# Reading a minibinder interface on a DUF2690 protein

The starting design is a 68-residue minibinder that lies across the strands of a DUF2690 domain-containing protein from Actinomycetes.

Target: MVSLRRTAFRLFLITTTVLGSAAFTAGPANAGGCYGSSCNGRNPQGLCSADARTAKSVTTPYGVLVELRYSPSCRAAWGRILNAYTNDVVVVDSTDGRSYTATVRFGKDAFTLMVNDIDPLQAHACGGATSPDFRCTDWY

Starting design: MSLTEVFTPEEIKAIARILFNYSDKQQKFAIEFLKEQKKKKGRPLSEKEIQELKKEMDKEMKKRGLNQ

Predicted starting complex, target first:
Amino acid sequence: MVSLRRTAFRLFLITTTVLGSAAFTAGPANAGGCYGSSCNGRNPQGLCSADARTAKSVTTPYGVLVELRYSPSCRAAWGRILNAYTNDVVVVDSTDGRSYTATVRFGKDAFTLMVNDIDPLQAHACGGATSPDFRCTDWY
Amino acid sequence: MSLTEVFTPEEIKAIARILFNYSDKQQKFAIEFLKEQKKKKGRPLSEKEIQELKKEMDKEMKKRGLNQ
């Protein structure tokens, strides 16, 4: 019966004193990322993109693909635009009134920052150029 | 109301160019400011008007401590 004096027990306390407060080691919404409102205005790449899927999409008349991306683990959404042209825009809107935009500067793609998409909040993505080459997805 | 419910695609393109260099808090302020300006005018804002309103928005954000 060797307890090993649990140097691990002191390491456990040290881990706790690495400000084991929720603000330092494991905040409520950041156990591997953000969640809901803590995702607002954050970059989805590397944070929520691993389990992301396209929840809604639409293609503009000139063939620009507009997507509402959604991460189930983050409960957050963002806009992505593909096969687009320089200076095309993508927008994510939330029913809480929050919006983010991105503009295609290089290449053919852009994506926005995230919005909270926990029910009853909904989001949609819009994008393209000026009229008539601008479309919105359904709300998700 | 969301951005796309209030603004035309033409306005959104011009607004996005302004928002590119703003922080998240500045973008939120700017969007609400532009919504109010459009409401006051009762018509779509031109690209030129949006660029001029940027100057006023920058002043107001500085007053509120929202400047970069």

The binder's N-terminal loop hydrogen-bonds to target D93, S99 and H124. Its first helix runs from target F134 past V89 to R105, and its second lies by target R98, S99 and Y100.

All structures here are models, and their effects on binding are predicted rather than measured. Each design makes substitutions in the template, the best binder up to that point.

## Design 1

After M1Y and T4L, does the binder hold the target more or less avidly?

Result: Far less avidly, the prediction says, and no reliable pose emerges. In the template's opening loop, M1 only grazes target G97, while T4 hydrogen-bonds to target D93 and H124. Leucine lacks the hydroxyl for this, a plausible cause, though the tyrosine may also contribute.

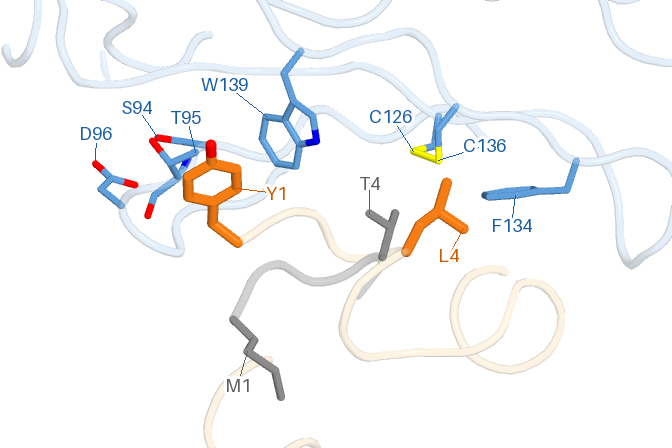
M1Y and T4L overlaid on the template's pose near target T95, C126 and F134, with old side chains gray, new ones orange and target residues blue. The close-ups each come from a single predicted structure, whose polar contacts are dashed; the text goes by what most predictions agree on, which may be fewer bonds.

## Design 2

Does I12M strengthen binding?

Result: No, predicted binding is much weaker, with no dependable placement. I12, in the first helix, only brushes target V89, V91 and F134. Such light contacts do not explain the loss, though a branched side chain may steady the binder in a way flexible methionine cannot.

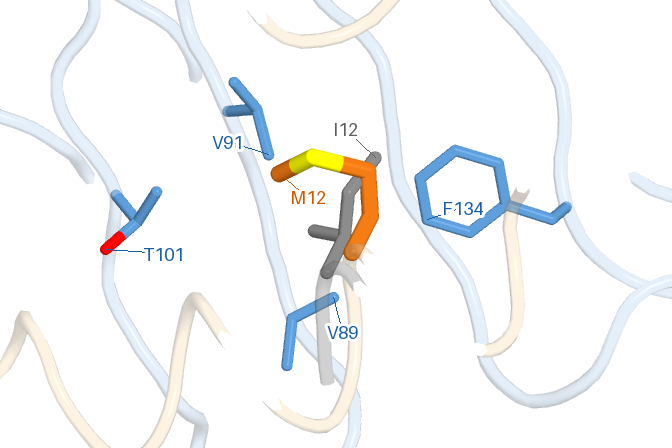
I12M beside target V89, V91 and F134.

## Design 3

Do L3N and K13N undermine what the template does well?

Result: Yes, severely in the model, which leaves the pose uncertain. Binder L3 rests against target V91 and S99, and K13 against target N87 and V89. Short, polar asparagines probably cover these valines poorly, but their effects cannot be separated.

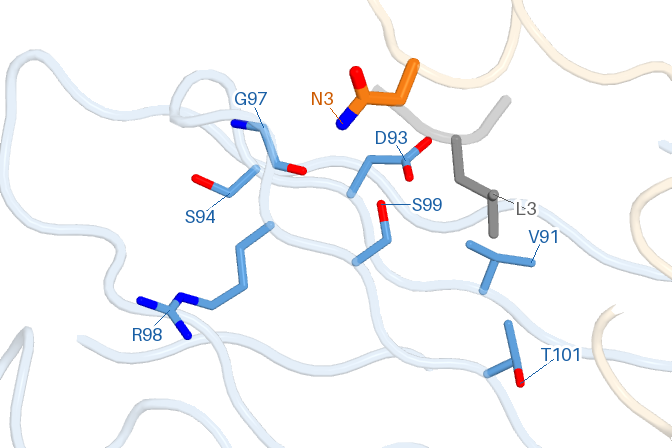
L3N overlaid on the template's pose near target V91, D93 and S99.

## Design 4

With L3V alone, is binding more or less avid?

Result: Far less avid, by prediction, and again the pose is unresolved. The backbone of L3 hydrogen-bonds to target D93 and S99. Valine retains those backbone groups and stays hydrophobic, so leucine's reach and shape seem to matter.

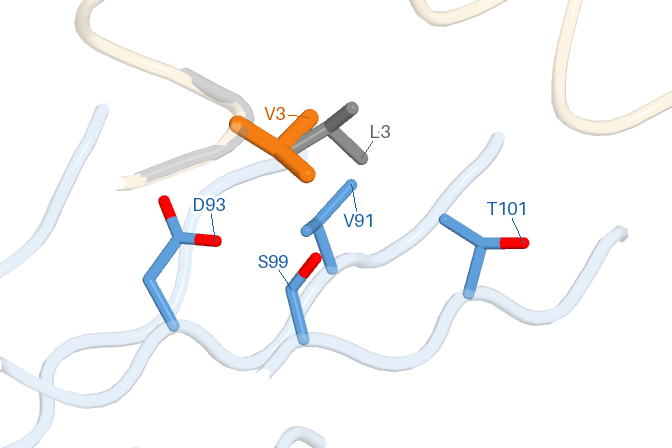
L3V beside target V91, D93 and S99.

## Design 5

Does F20H strengthen the binder's hold?

Result: No, computed binding stays about the same. F20, in the first helix, leans on target R105. Histidine keeps that contact and adds a hydrogen bond, whose value may be offset by the cost of shedding water.

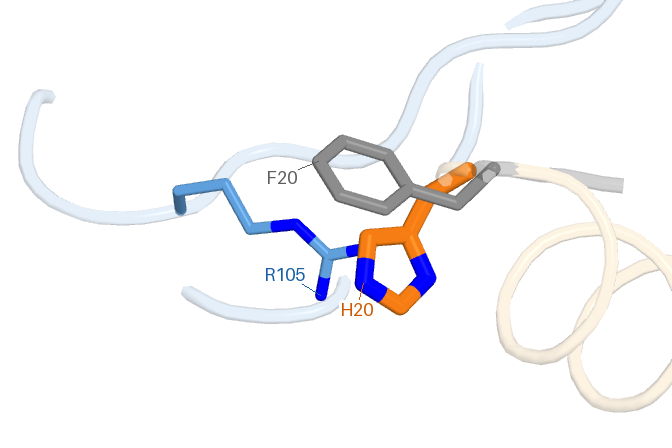
F20H beside target R105.

## Design 6

Do E10R and F20R undermine the template's fit?

Result: Yes, predicted binding falls sharply and no trustworthy pose remains. Binder E10 touches target T130 and hydrogen-bonds to the backbone of S131, a role arginine is unlikely to fill. R20 would also bring positive charge toward target R105. Either could be responsible.

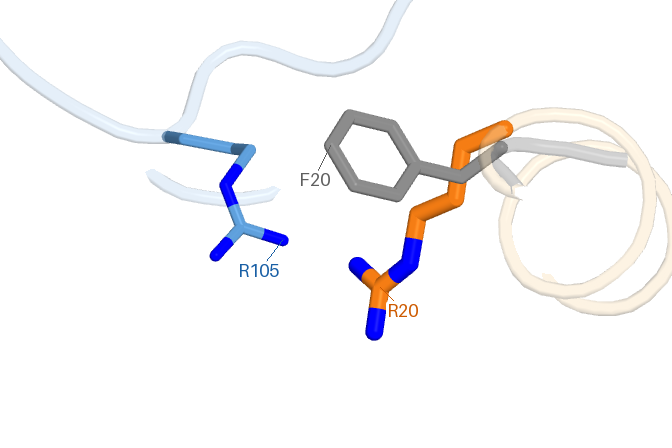
F20R overlaid on the template's pose beside target R105.

## Design 7

After K13I, does the binder bind more or less avidly?

Result: More avidly, the model suggests, and this becomes the template. Lysine lay against target N87 and V89. Isoleucine keeps V89 and reaches target T130 and F134, while binder P9 and E10 shift their packing from T130 to S131. An uncharged, branched side chain likely suits this largely hydrophobic patch better.

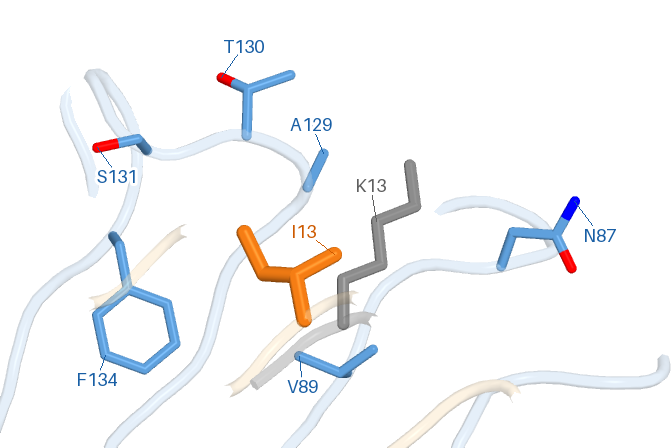
K13I among target N87, V89, T130 and F134.

## Design 8

Do R17K and D24F strengthen binding?

Result: No, binding is predicted to weaken greatly, without a settled pose. R17, in the first helix, hydrogen-bonds to the backbone of target N87 and A129, which lysine's single amino group may struggle to match. Phenylalanine could also crowd target G41, which binder D24 touches.

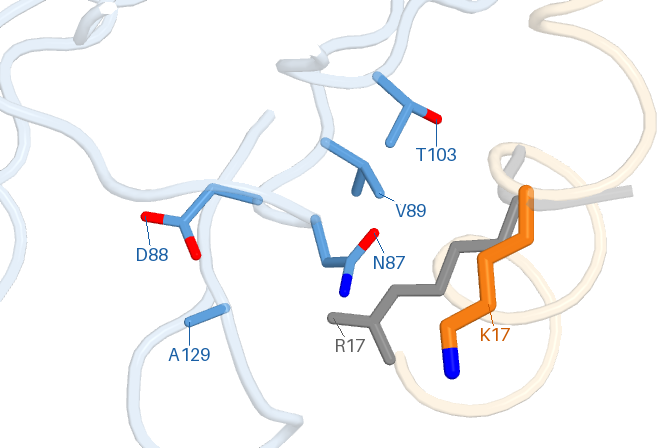
R17K overlaid on the template's pose near target N87 and A129.

## Design 9

Does A16P undermine the existing interface?

Result: Yes, heavily, according to the prediction. Binder A16 nestles against target V89 and T101, and its backbone hydrogen-bonds to target T103. Proline keeps the packing but loses that bond, and binder T4 loses its backbone bond to target D93. Lacking an amide hydrogen, proline probably distorts the first helix.

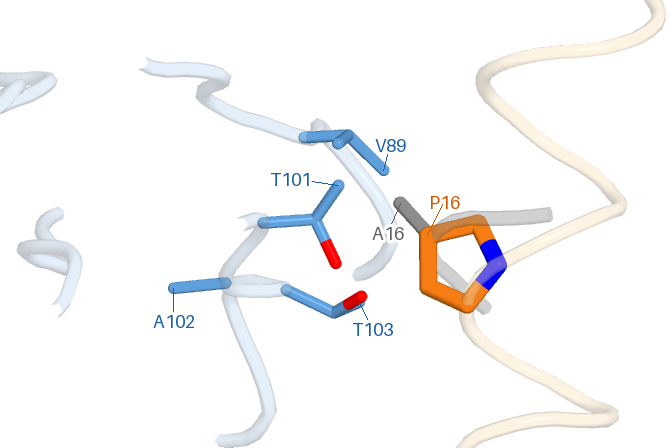
A16P beside target V89, T101 and T103.

## Design 10

With S2F and K28D, is binding more or less avid?

Result: Far more avid in the model, and both substitutions join the template. Binder S2 touched only target D93, whereas phenylalanine also spreads over T95, G97 and W139. In the second helix, K28 put positive charge near target R98; aspartate forms a salt bridge there and hydrogen-bonds to target Y100. Both changes look helpful, but their shares are unknown.

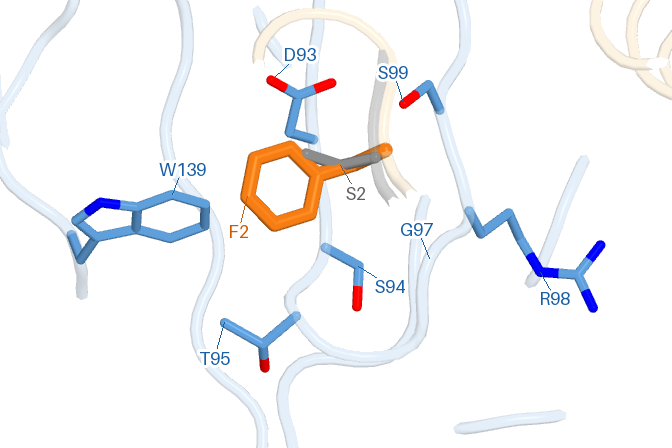
S2F near target D93, T95, G97 and W139.

## Design 11

Does A16H strengthen binding?

Result: No, expected binding is far weaker, and the binder cannot be placed reliably. Alanine already sits close against target V89 and T101, so there is probably no room for a ring.

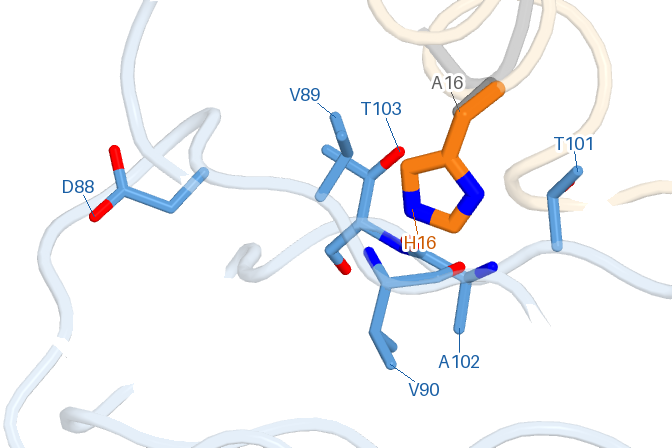
A16H against target V89, T101 and T103.

## Design 12

Do F20M and D24G undermine what the template does well?

Result: No, they are predicted to build on it, and both are carried forward. Methionine keeps the contact with target R105 and adds T103, while binder N21 gains a hydrogen bond to R105. Glycine only skims target G41 and Y100, where aspartate packed, and binder D28 now settles against Y100. Flexibility at 20, space at 24, or both may outweigh R17's lost bond to target A129.

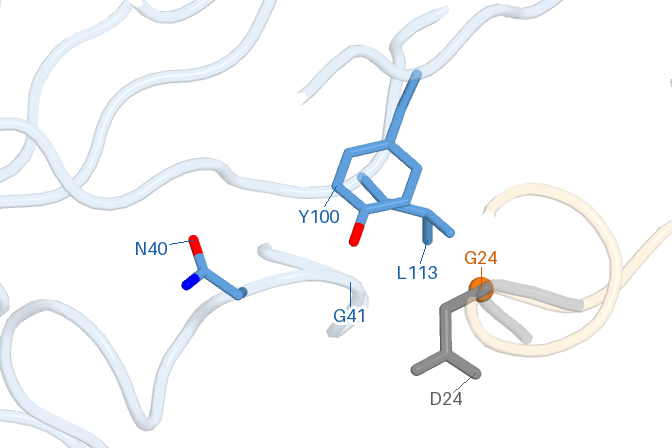
D24G near target G41, Y100 and L113.

## Design 13

After T4S and L19A, is the target held more or less avidly?

Result: Less avidly, the computation suggests. Serine keeps the side-chain hydrogen bonds to target D93 and H124, but loses the backbone bond and the packing against D93, C126 and F134. That hints at a role for threonine's methyl group. Binder position 19 hardly meets target T101 either way, though L19A could affect the fold.

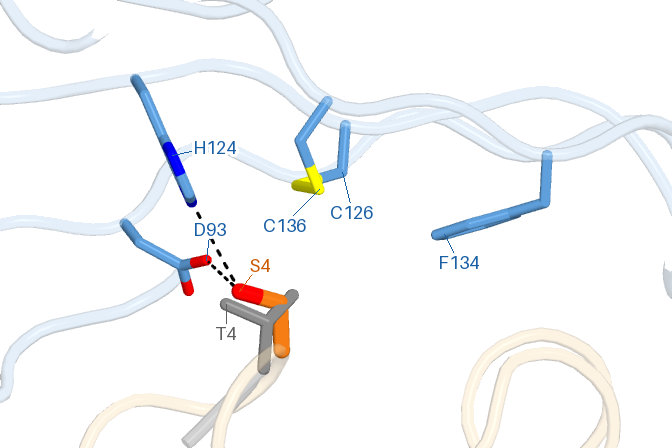
T4S beside target D93, H124, C126 and F134.

## Design 14

Do P9Y and M20Y strengthen binding?

Result: No, predicted binding is about level, so the template stands. Y9 adds target C136 to proline's contacts with S131 and F134. Y20 keeps target R105 but gives up T103, and binder N21 loses its bond to R105. Gains and losses may cancel.

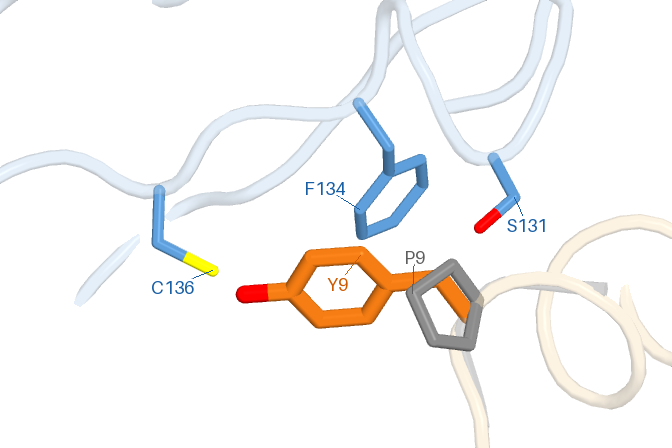
P9Y beside target S131, F134 and C136.

## Design 15

Do E10T and A16Y undermine the template's fit?

Result: Yes, modelled binding drops steeply and no credible pose appears. Threonine may be too short to keep binder E10's hydrogen bond to target S131. Tyrosine at 16 is the stronger suspect, since the smaller histidine fares very poorly there on its own.

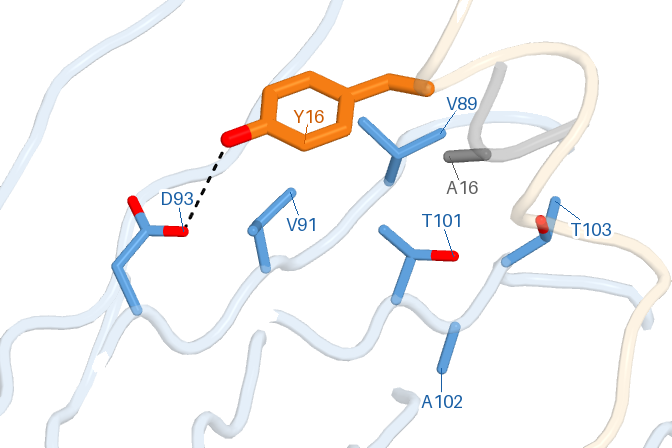
A16Y against target V89, V91, T101 and T103.

## Design 16

With M1H and K35H, is binding more or less avid?

Result: Far less avid, by prediction, with the pose in doubt. Binder M1 and K35 each make only glancing contact with target G97, so the contacts offer no explanation.

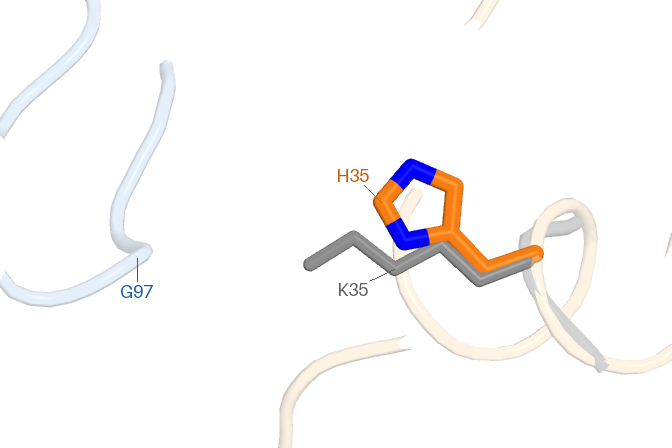
K35H overlaid on the template's pose near target G97.

## Design 17

Do F2Q and T4A strengthen the binder's hold?

Result: No, the predicted hold is weaker. Glutamine still reaches target D93, T95 and W139 but misses G97. Alanine keeps only the backbone bond to D93, giving up threonine's side-chain bonds and packing. Either loss could account for the decline.

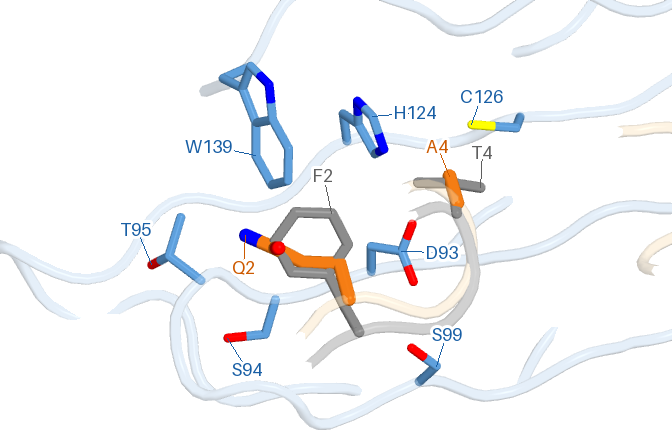
F2Q and T4A near target D93, T95, H124 and W139.

## Design 18

Do G24D and Q27D undermine what the template does well?

Result: Yes, computed binding declines. In the second helix, Q27 lies against target Y100 and hydrogen-bonds to the backbone of T101; the shorter aspartate makes no lasting contact. D24 only brushes target G41 and L113, and binder D28 loses its salt bridge to target R98 and its bond to Y100. Repulsion among the clustered aspartates may unsettle this helix.

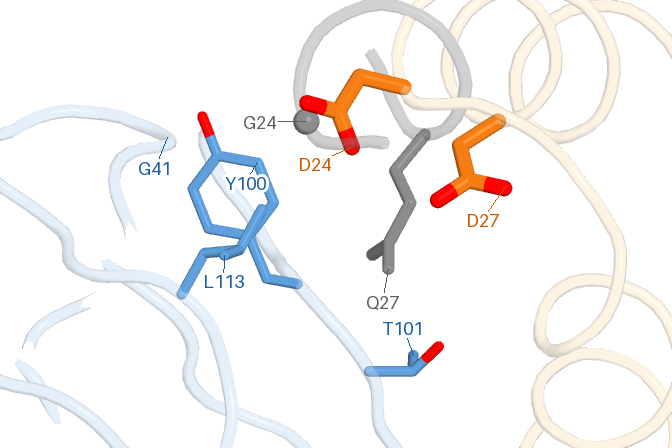
G24D and Q27D near target G41, Y100, T101 and L113.

## What the target wants from a binder

The best design overall is design 12, which carries S2F, K13I, F20M, D24G and K28D. Its modelled interface is confident, and its predicted binding is far better than the starting design's.

Final design: MFLTEVFTPEEIIAIARILMNYSGKQQDFAIEFLKEQKKKKGRPLSEKEIQELKKEMDKEMKKRGLNQ

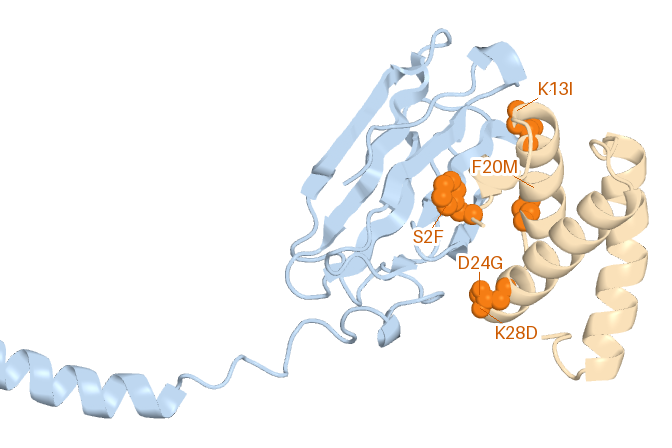
The final complex, with the target pale blue, the binder pale orange and side chains that differ from the start as orange spheres.

In the binder's opening loop, the predictions favor an aromatic residue at 2 by target W139, leucine at 3 by S99, and threonine at 4 to bond with D93 and H124 while touching C126 and F134.

In the first helix, they favor isoleucine at 12 and 13 near target F134 and V89, and small alanine at 16. E10 and R17 supply hydrogen bonds to target S131 and N87. Position 20 is more tolerant, with methionine against target T103 and R105 in the best design.

In the second helix, they favor glycine at 24, glutamine at 27 to reach target T101, and an acid at 28 facing target R98 and Y100.

The clearest predicted penalties come from proline or a ring at 16, valine at 3 and methionine at 12. Evidence from paired substitutions is less certain, but argues against replacing T4, placing positive charge by target R98 or R105, and crowding acids around position 28.